Student: What surface does our nanobody cover on its target, a single-stranded DNA-binding protein from Corynebacterium?

Tutor: Mostly a set of strands bearing aromatic, aliphatic and charged side chains, plus an adjoining proline-containing loop. All structures and outcomes here are computed, without experimental confirmation.

Student: The target is: MGATFVTIQGNLTEDPTYNNYPPSTTQLTRFRLAASKRRKTDDKDDSGKEIWVESDHLYIDVKCWGKLANNCRMSLRRGHPVTVTGKLITESWQETIYNAEGKQEAVMRSKIVLVASQVAFNLANFQVNSIKTETMTHTIPGSEEMKVRDSATFDFEAERREREQRERELASVSAAAPSFSDEAYNAMAGQEGGEQGSVDTPF

The starting nanobody, numbered sequentially rather than by an antibody scheme, is: QVQLVESGGGLVQAGGSLRLSCAASGFFSSDSYDYWYRQAPGKEREWVAAIRDHGDTIEYADSVKGRFTISRDNAKNTVYLQMNSLKPEDTAVYYCYVVSFDDYWGQGTQVTVSA

A model of the two together, with the target as the first chain:
């Protein structure tokens, strides 16, 4: 009996969360991955656009440790498409709930967690810049140069607010020209307030 | 309710030994880091030792290396801290801390080392 290794392709439902623990090799990034199978139908909507259906839905929590954790935290955001390879484990915990009589009861909960060994960015609909964390830089011509950043000092809430503000501003400016990417991007990011889209998360 | 319960603290003379235990109940994961932290009066809580759940990685703060040993009994879901050659500077409340998909703190156990 060995570990169950899987490869799962999907999109982040929200920005990753990150913690840095002593010693410095104990970095942890957590995110939720939404996976589904999409199939184009022969049908079209009222505006002539192709109709897609989704099936085989999967939502799974992912843990990344160490250097992979830091790189994922710095690189990945809500809606980003990734392929994750790793092992499946079960985590269990006891919760307190209230029964119909208002009394506390203890119940056991569990979930399957994917402990990632590899995370790959899917380039089907994205272009990316890259840098090797040992100070080499790869930049798409005409793009802003990417820099290796320290996740311990980076203000992720400020970046998220700025990103959401830019998305709102872009949507208002281009209202006469519908942008599939704005709606698809927000839909892939999940169900938080301020999000738009067709991708649901059961979590 | 997830609970981490420390035990084994107490009063001991300098040079003595204590063994702390942290039993986890209502929680299980095969992929976690277990920690001991300590907090002396008026000071910030500081990391003491860490172990990965299979013992692959064990690390200690410089101030305790060679004197303290962390270990884990996976069957009992319990982490231990063997403290030898205790010094008055080791006086603190000792906390266990478990990191997996979620984080959990214990309530702490007092260790007092008299001169």

Round one makes S100V and D103S in CDR3. Ser100 hydrogen-bonds to the target's Arg30, Lys63 and Glu91, while Asp103 hydrogen-bonds to Tyr21 and forms a salt bridge with Arg30. Do these mutations make a better predicted binder?

Tutor: Yes, and both enter the baseline, the best design so far. The pose shifts, Val100 bonds to the target's Lys63 through its backbone, and Ser103 rests against Tyr21. The new fit may outweigh the lost salt bridge, though neither mutation can be credited alone.

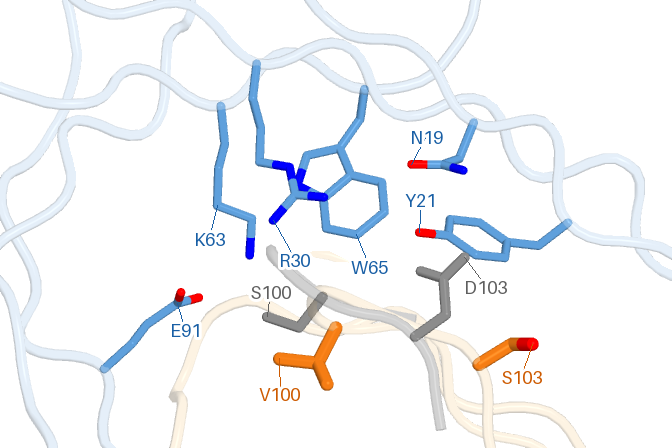
S100V and D103S near the target's Tyr21, Arg30, Lys63 and Glu91, with old side chains gray, new ones orange and target residues blue. Here and below, any dashes link polar atoms that lie close in one sampled model; only those that persist from model to model count as bonds in the text.

Student: Tyr97 in CDR3 now hydrogen-bonds to the backbone of the target's Tyr21 and Pro22 and lies against Pro23 and Ser24. Would Y97I tighten or loosen the predicted grip?

Tutor: Loosen it, so Tyr97 stays. Isoleucine makes no lasting contact, probably because it lacks both the reach and the hydroxyl to engage that loop.

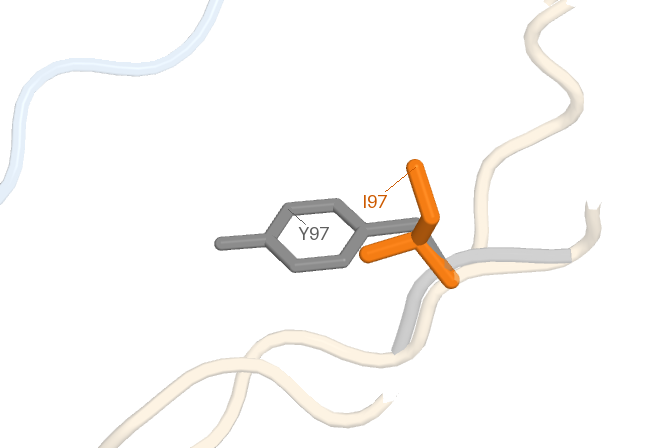
Y97I, with the old binder laid onto the new pose and no target residue near enough to draw.

Student: In CDR1, Ser29 hydrogen-bonds to the target's Glu91. Asp31 forms a salt bridge with Lys63, hydrogen-bonds to Trp65, touches Ile89 and Val115, and sits near the like-charged Glu91. If we swap in S29H and D31S, does the modelled hold change?

Tutor: Yes, it weakens greatly, and the baseline stands. No reliable pose emerges. Losing the charge pair is a plausible cause, but the bulkier histidine could also contribute.

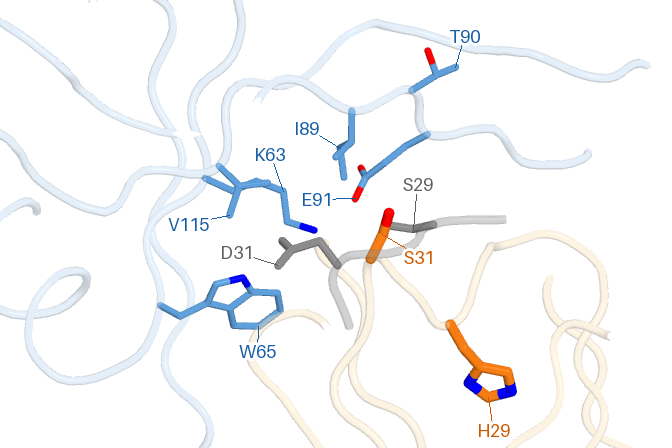
S29H and D31S laid onto the earlier pose, near the target's Lys63, Trp65 and Glu91.

Student: Phe28 in CDR1 pairs backbone to backbone with the target's Ser92. Say whether F28T hurts or helps predicted binding.

Tutor: Neither, so it isn't adopted. Threonine keeps the pairing and adds a side-chain hydrogen bond to Ser92. The ring seems dispensable where the backbone does the work.

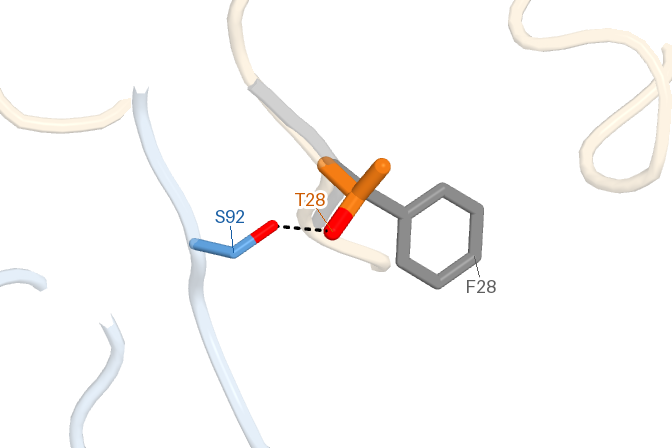
F28T beside the target's Ser92, with the old binder laid onto the new pose.

Student: His54 in CDR2 hydrogen-bonds to the target's Lys87. Does H54D improve the binder in the predictions?

Tutor: No, it's about the same, and we keep the baseline. The pose shifts, and Asp54 finds no stable partner despite the lysine's opposite charge. The histidine's bond apparently contributes little.

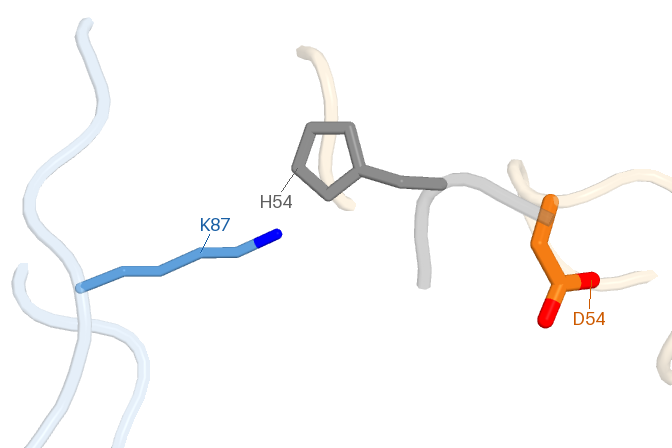
H54D near the target's Lys87.

Student: Round six combines F28T, H54F and D102G. Phe28 pairs with the target's Ser92, His54 bonds to Lys87, and Asp102 in CDR3 only grazes Tyr21. Is the expected grip tighter or looser?

Tutor: Tighter, and all three carry forward. In a shifted pose, Thr28 bonds more extensively to the target's Ser92, Phe54 lies against Lys87 and Val115, and Gly102 still only grazes Tyr21. A ring may suit valine and lysine's hydrocarbon stem. F28T alone is neutral, but how the three share the gain is unresolved.

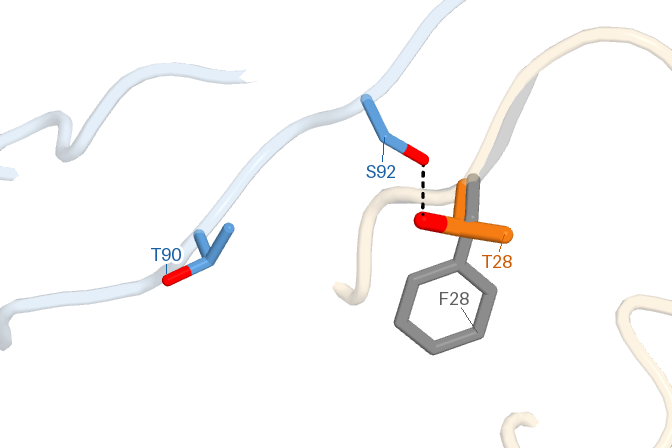
F28T beside the target's Thr90 and Ser92.

Student: Thr28 now bonds to the target's Ser92, Arg52 in CDR2 leans on Trp65, and Phe54 covers Lys87 and Val115. With T28D, R52I and F54G, is the computed hold any different?

Tutor: Yes, far weaker, so none is kept. The pose moves, Asp28 retains only the backbone pairing, Ile52 just brushes the target's Thr26, and Gly54 loses touch. Thinning several contacts at once probably adds up.

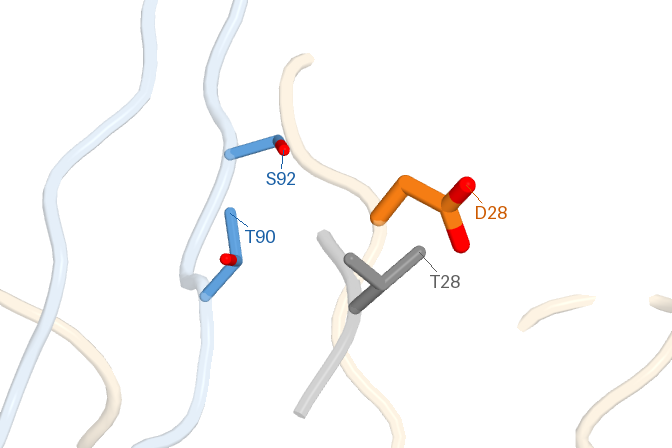
T28D beside the target's Thr90 and Ser92.

Student: Asp31 engages the target's Lys63, Trp65 and Val115, and Phe101 in CDR3 rests on Glu91 and Trp93. Say whether D31I with F101E should hurt or help.

Tutor: The pair is predicted to hurt badly and is dropped. There is no dependable pose to inspect. Isoleucine cannot form the salt bridge, and glutamate could bring negative charge close to the target's Glu91, so either might be responsible.

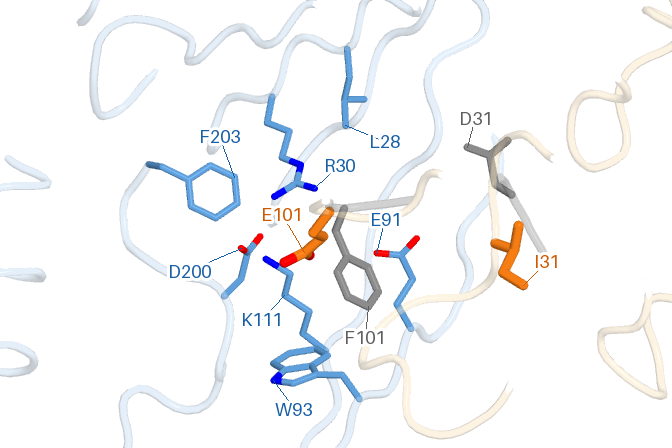
D31I and F101E laid onto the earlier pose, with the target's Arg30, Glu91 and Trp93.

Student: Take Phe101 alone, still against the target's Glu91 and Trp93. Does F101L give a better modelled binder?

Tutor: No, it's much the same, and Phe101 remains. Leucine settles instead against the target's Arg30, Tyr185, Met188 and Ala189. One hydrophobic contact patch seems to substitute for another.

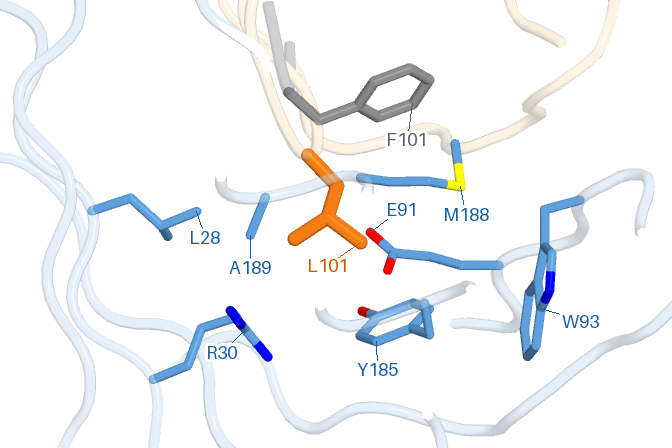
F101L among the target's Arg30, Glu91, Trp93, Tyr185, Met188 and Ala189.

Student: Asp31 bonds to the target's Lys63 and Trp65, while Gly102 hardly reaches Tyr21. Would D31A with G102L tighten or loosen the predicted grip?

Tutor: Loosen it greatly, leaving the baseline unchanged. Again no pose is trustworthy. Alanine lacks the carboxylate that serves both target residues, which is my main suspect, although leucine could also strain CDR3.

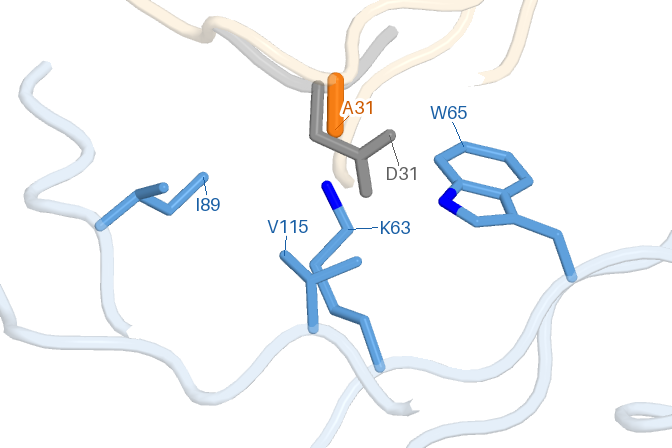
D31A laid onto the earlier pose, near the target's Lys63, Trp65, Ile89 and Val115.

Student: Arg52 leans on the target's Trp65. If we swap in R52Y, is the binder expected to hold on differently?

Tutor: Yes, it holds on better, and Tyr52 joins the baseline. The tyrosine has no steady contact of its own, so direct contacts don't explain the gain. The binder's Phe54 now also reaches the target's Ile89, hinting at an indirect effect on CDR2.

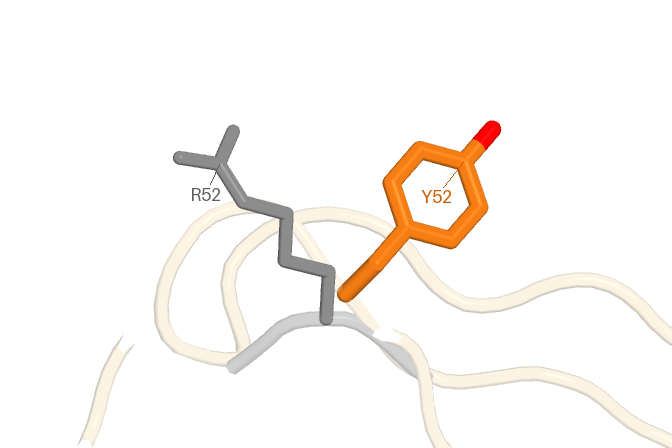
R52Y, with the old binder laid onto the new pose and no target residue within drawing range.

Student: Ser30 in CDR1 skims the target's Ile89, Tyr35 touches Ser24 and hydrogen-bonds to Thr26, and Phe54 covers Lys87, Ile89 and Val115. Do S30Y, Y35T and F54L hurt or help in the prediction?

Tutor: They hurt a great deal and are set aside. The pose shifts, Tyr30 still only skims the target's Ile89, Thr35 loses contact, and Leu54 keeps Lys87 and Val115 but misses Ile89. Replacing two rings with smaller groups likely leaves the surface poorly covered.

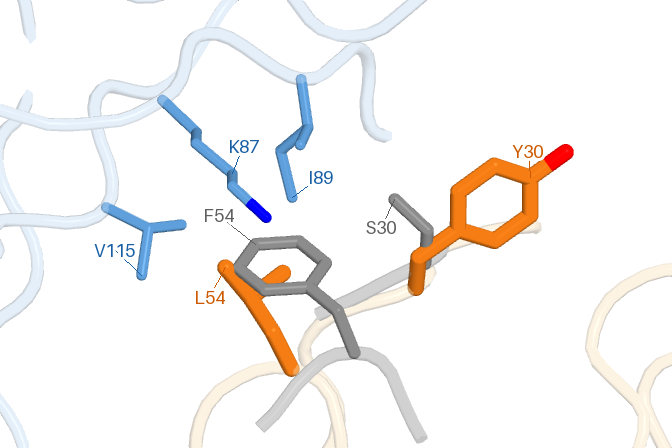
S30Y and F54L near the target's Lys87, Ile89 and Val115.

Student: Val99 in CDR3 nestles against the target's Tyr21, Thr26 and Trp65. Does V99L make a better predicted binder?

Tutor: No, a worse one, so valine stays. Leucine touches the same residues, which leaves the reason unclear. Perhaps the longer side chain fits this space less comfortably.

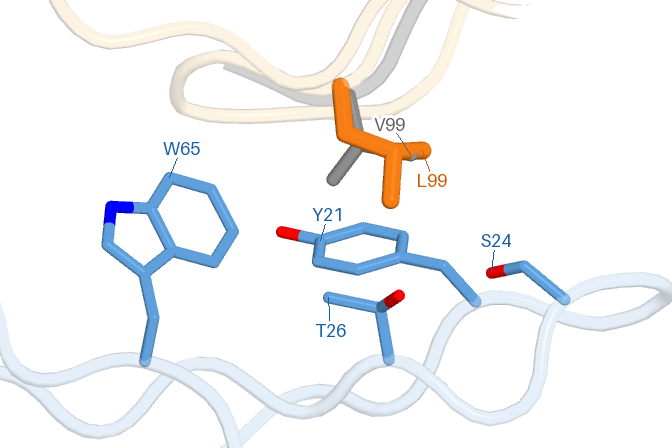
V99L among the target's Tyr21, Ser24, Thr26 and Trp65.

Student: Asp31 still bonds to the target's Lys63 and Trp65, and Tyr35 contacts Ser24 and Thr26. Would D31G with Y35F tighten or loosen the computed grip?

Tutor: Loosen it sharply, and neither is retained. No convincing pose appears. Phenylalanine lacks the hydroxyl that bonds to the target's Thr26, but the stronger clue is that serine, isoleucine, alanine and glycine at binder position 31 all accompany this same result, albeit always alongside another mutation.

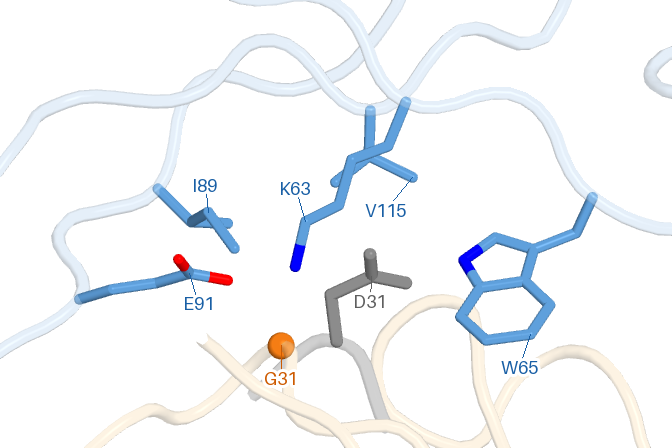
D31G laid onto the earlier pose, near the target's Lys63, Trp65 and Glu91.

Student: Asp53 in CDR2 has no regular partner, Val100 bonds through its backbone to the target's Lys63, and Ser103 rests on Tyr21. With D53S, V100A and S103D, does the modelled hold change?

Tutor: Yes, it is much weaker, and the baseline stands. Ser53 remains unengaged, the backbone of Ala100 bonds to the target's Arg30 instead, and Asp103 scarcely touches Tyr21. The pose shifts, and the binder's Thr28 and Tyr35 lose contacts, so the damage may come from reseating the whole interface.

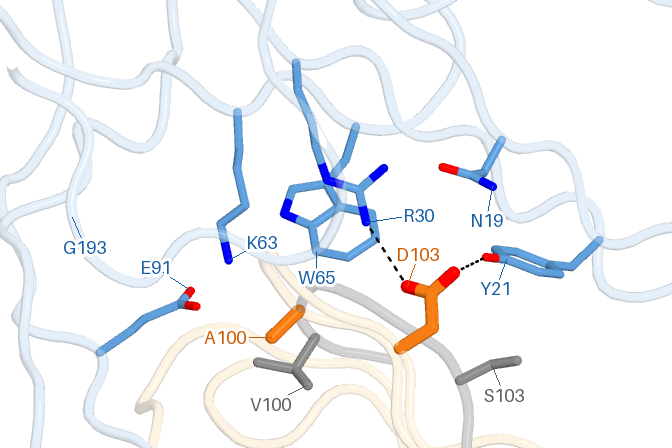
V100A and S103D near the target's Tyr21, Arg30 and Lys63.

Student: Tyr33 in CDR1 lies on the target's Thr26 and Trp65, Val100 bonds to Lys63, and Gly102 grazes Tyr21. Say whether Y33L, V100I and G102R hurt or help predicted binding.

Tutor: They hurt severely and aren't kept. Leu33 adds contact with the target's Tyr21, Ile100 switches its backbone bond to Arg30, and Arg102 forms a salt bridge with Glu95. But the pose moves and the binder's Tyr35 loses Ser24 and Thr26. The new contacts apparently cannot repay the disturbed fit.

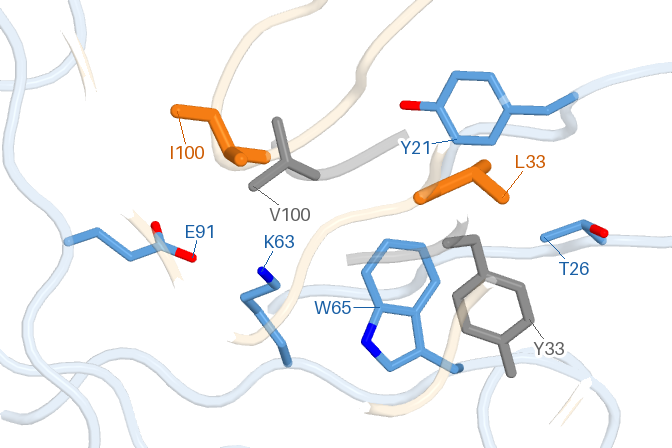
Y33L and V100I near the target's Tyr21, Thr26, Lys63 and Trp65.

Student: Phe54 spans the target's Lys87, Ile89 and Val115. Does F54I improve the predicted binder?

Tutor: No, it makes it worse, so Phe54 stays. Isoleucine only brushes Lys87. Being hydrophobic seems insufficient here, since covering this patch probably takes the ring's length and breadth.

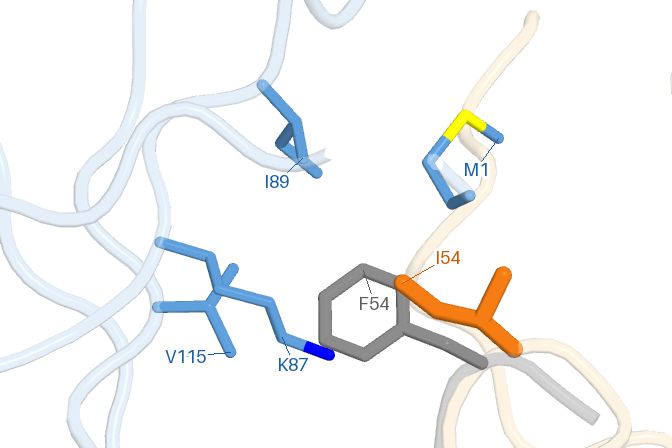
F54I near the target's Lys87, Ile89 and Val115.

Student: Gly26 in CDR1 pairs with the backbone of the target's Gln94, Phe101 touches Glu91, Trp93 and Met188, and Gly102 grazes Tyr21. Would G26F, F101W and G102I tighten or loosen the expected grip?

Tutor: Loosen it, and they are left out. Phe26 keeps the pairing and also leans on the target's Gln94. Trp101 gains a backbone bond to Tyr21 but loses Met188, while Ile102 adds little. The contacts offer no clear cause, though replacing two flexible glycines may strain the loops.

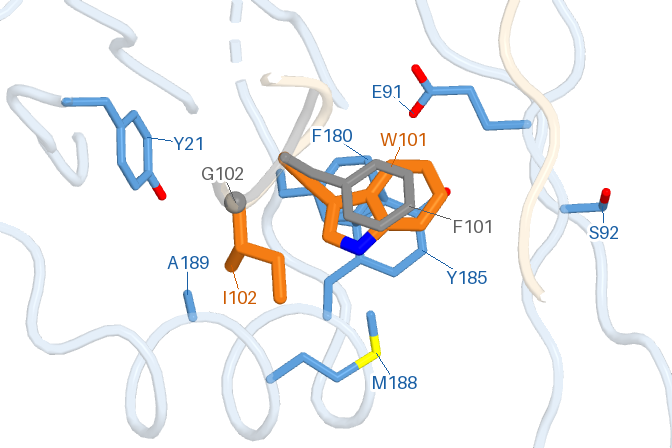
F101W and G102I near the target's Tyr21, Glu91 and Met188.

Student: Which design comes out best overall?

Tutor: The baseline from round eleven, carrying F28T, R52Y, H54F, S100V, D102G and D103S. It has a confidently modelled interface and is predicted to bind far better than the starting nanobody.

Its sequence is: QVQLVESGGGLVQAGGSLRLSCAASGFTSSDSYDYWYRQAPGKEREWVAAIYDFGDTIEYADSVKGRFTISRDNAKNTVYLQMNSLKPEDTAVYYCYVVVFGSYWGQGTQVTVSA

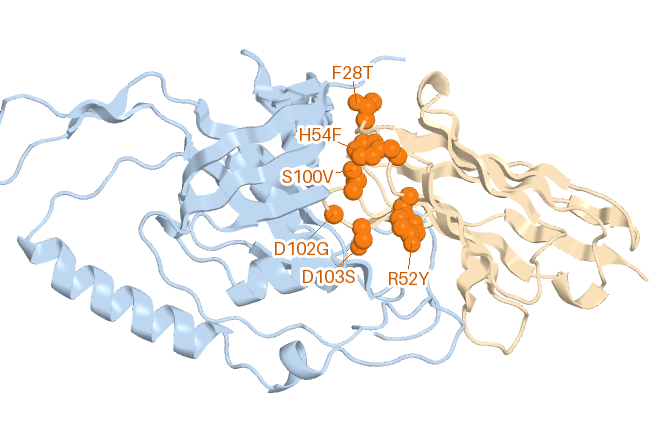
The final complex, with the target pale blue, the binder pale orange and side chains that differ from the start as orange spheres.

Student: So what does this target want from a binder?

Tutor: The predictions favor an aspartate at binder position 31, facing the target's Lys63 and Trp65, with backbone pairing from positions 26 and 28 to Gln94 and Ser92. They favor Tyr97 along the target's proline loop, the compact Val99 between Tyr21 and Trp65, and Phe54 across Lys87, Ile89 and Val115. Binder position 101 accepts phenylalanine or leucine, and tyrosine beats arginine at 52 for uncertain reasons.

On evidence from combined mutations only, they also favor keeping the binder's Tyr33, Tyr35, Val100, Gly102 and Ser103. They argue against removing the Asp31 carboxylate, trading the rings at 54 or 97 for isoleucine, enlarging Val99, or chasing a new salt bridge at the cost of the overall fit.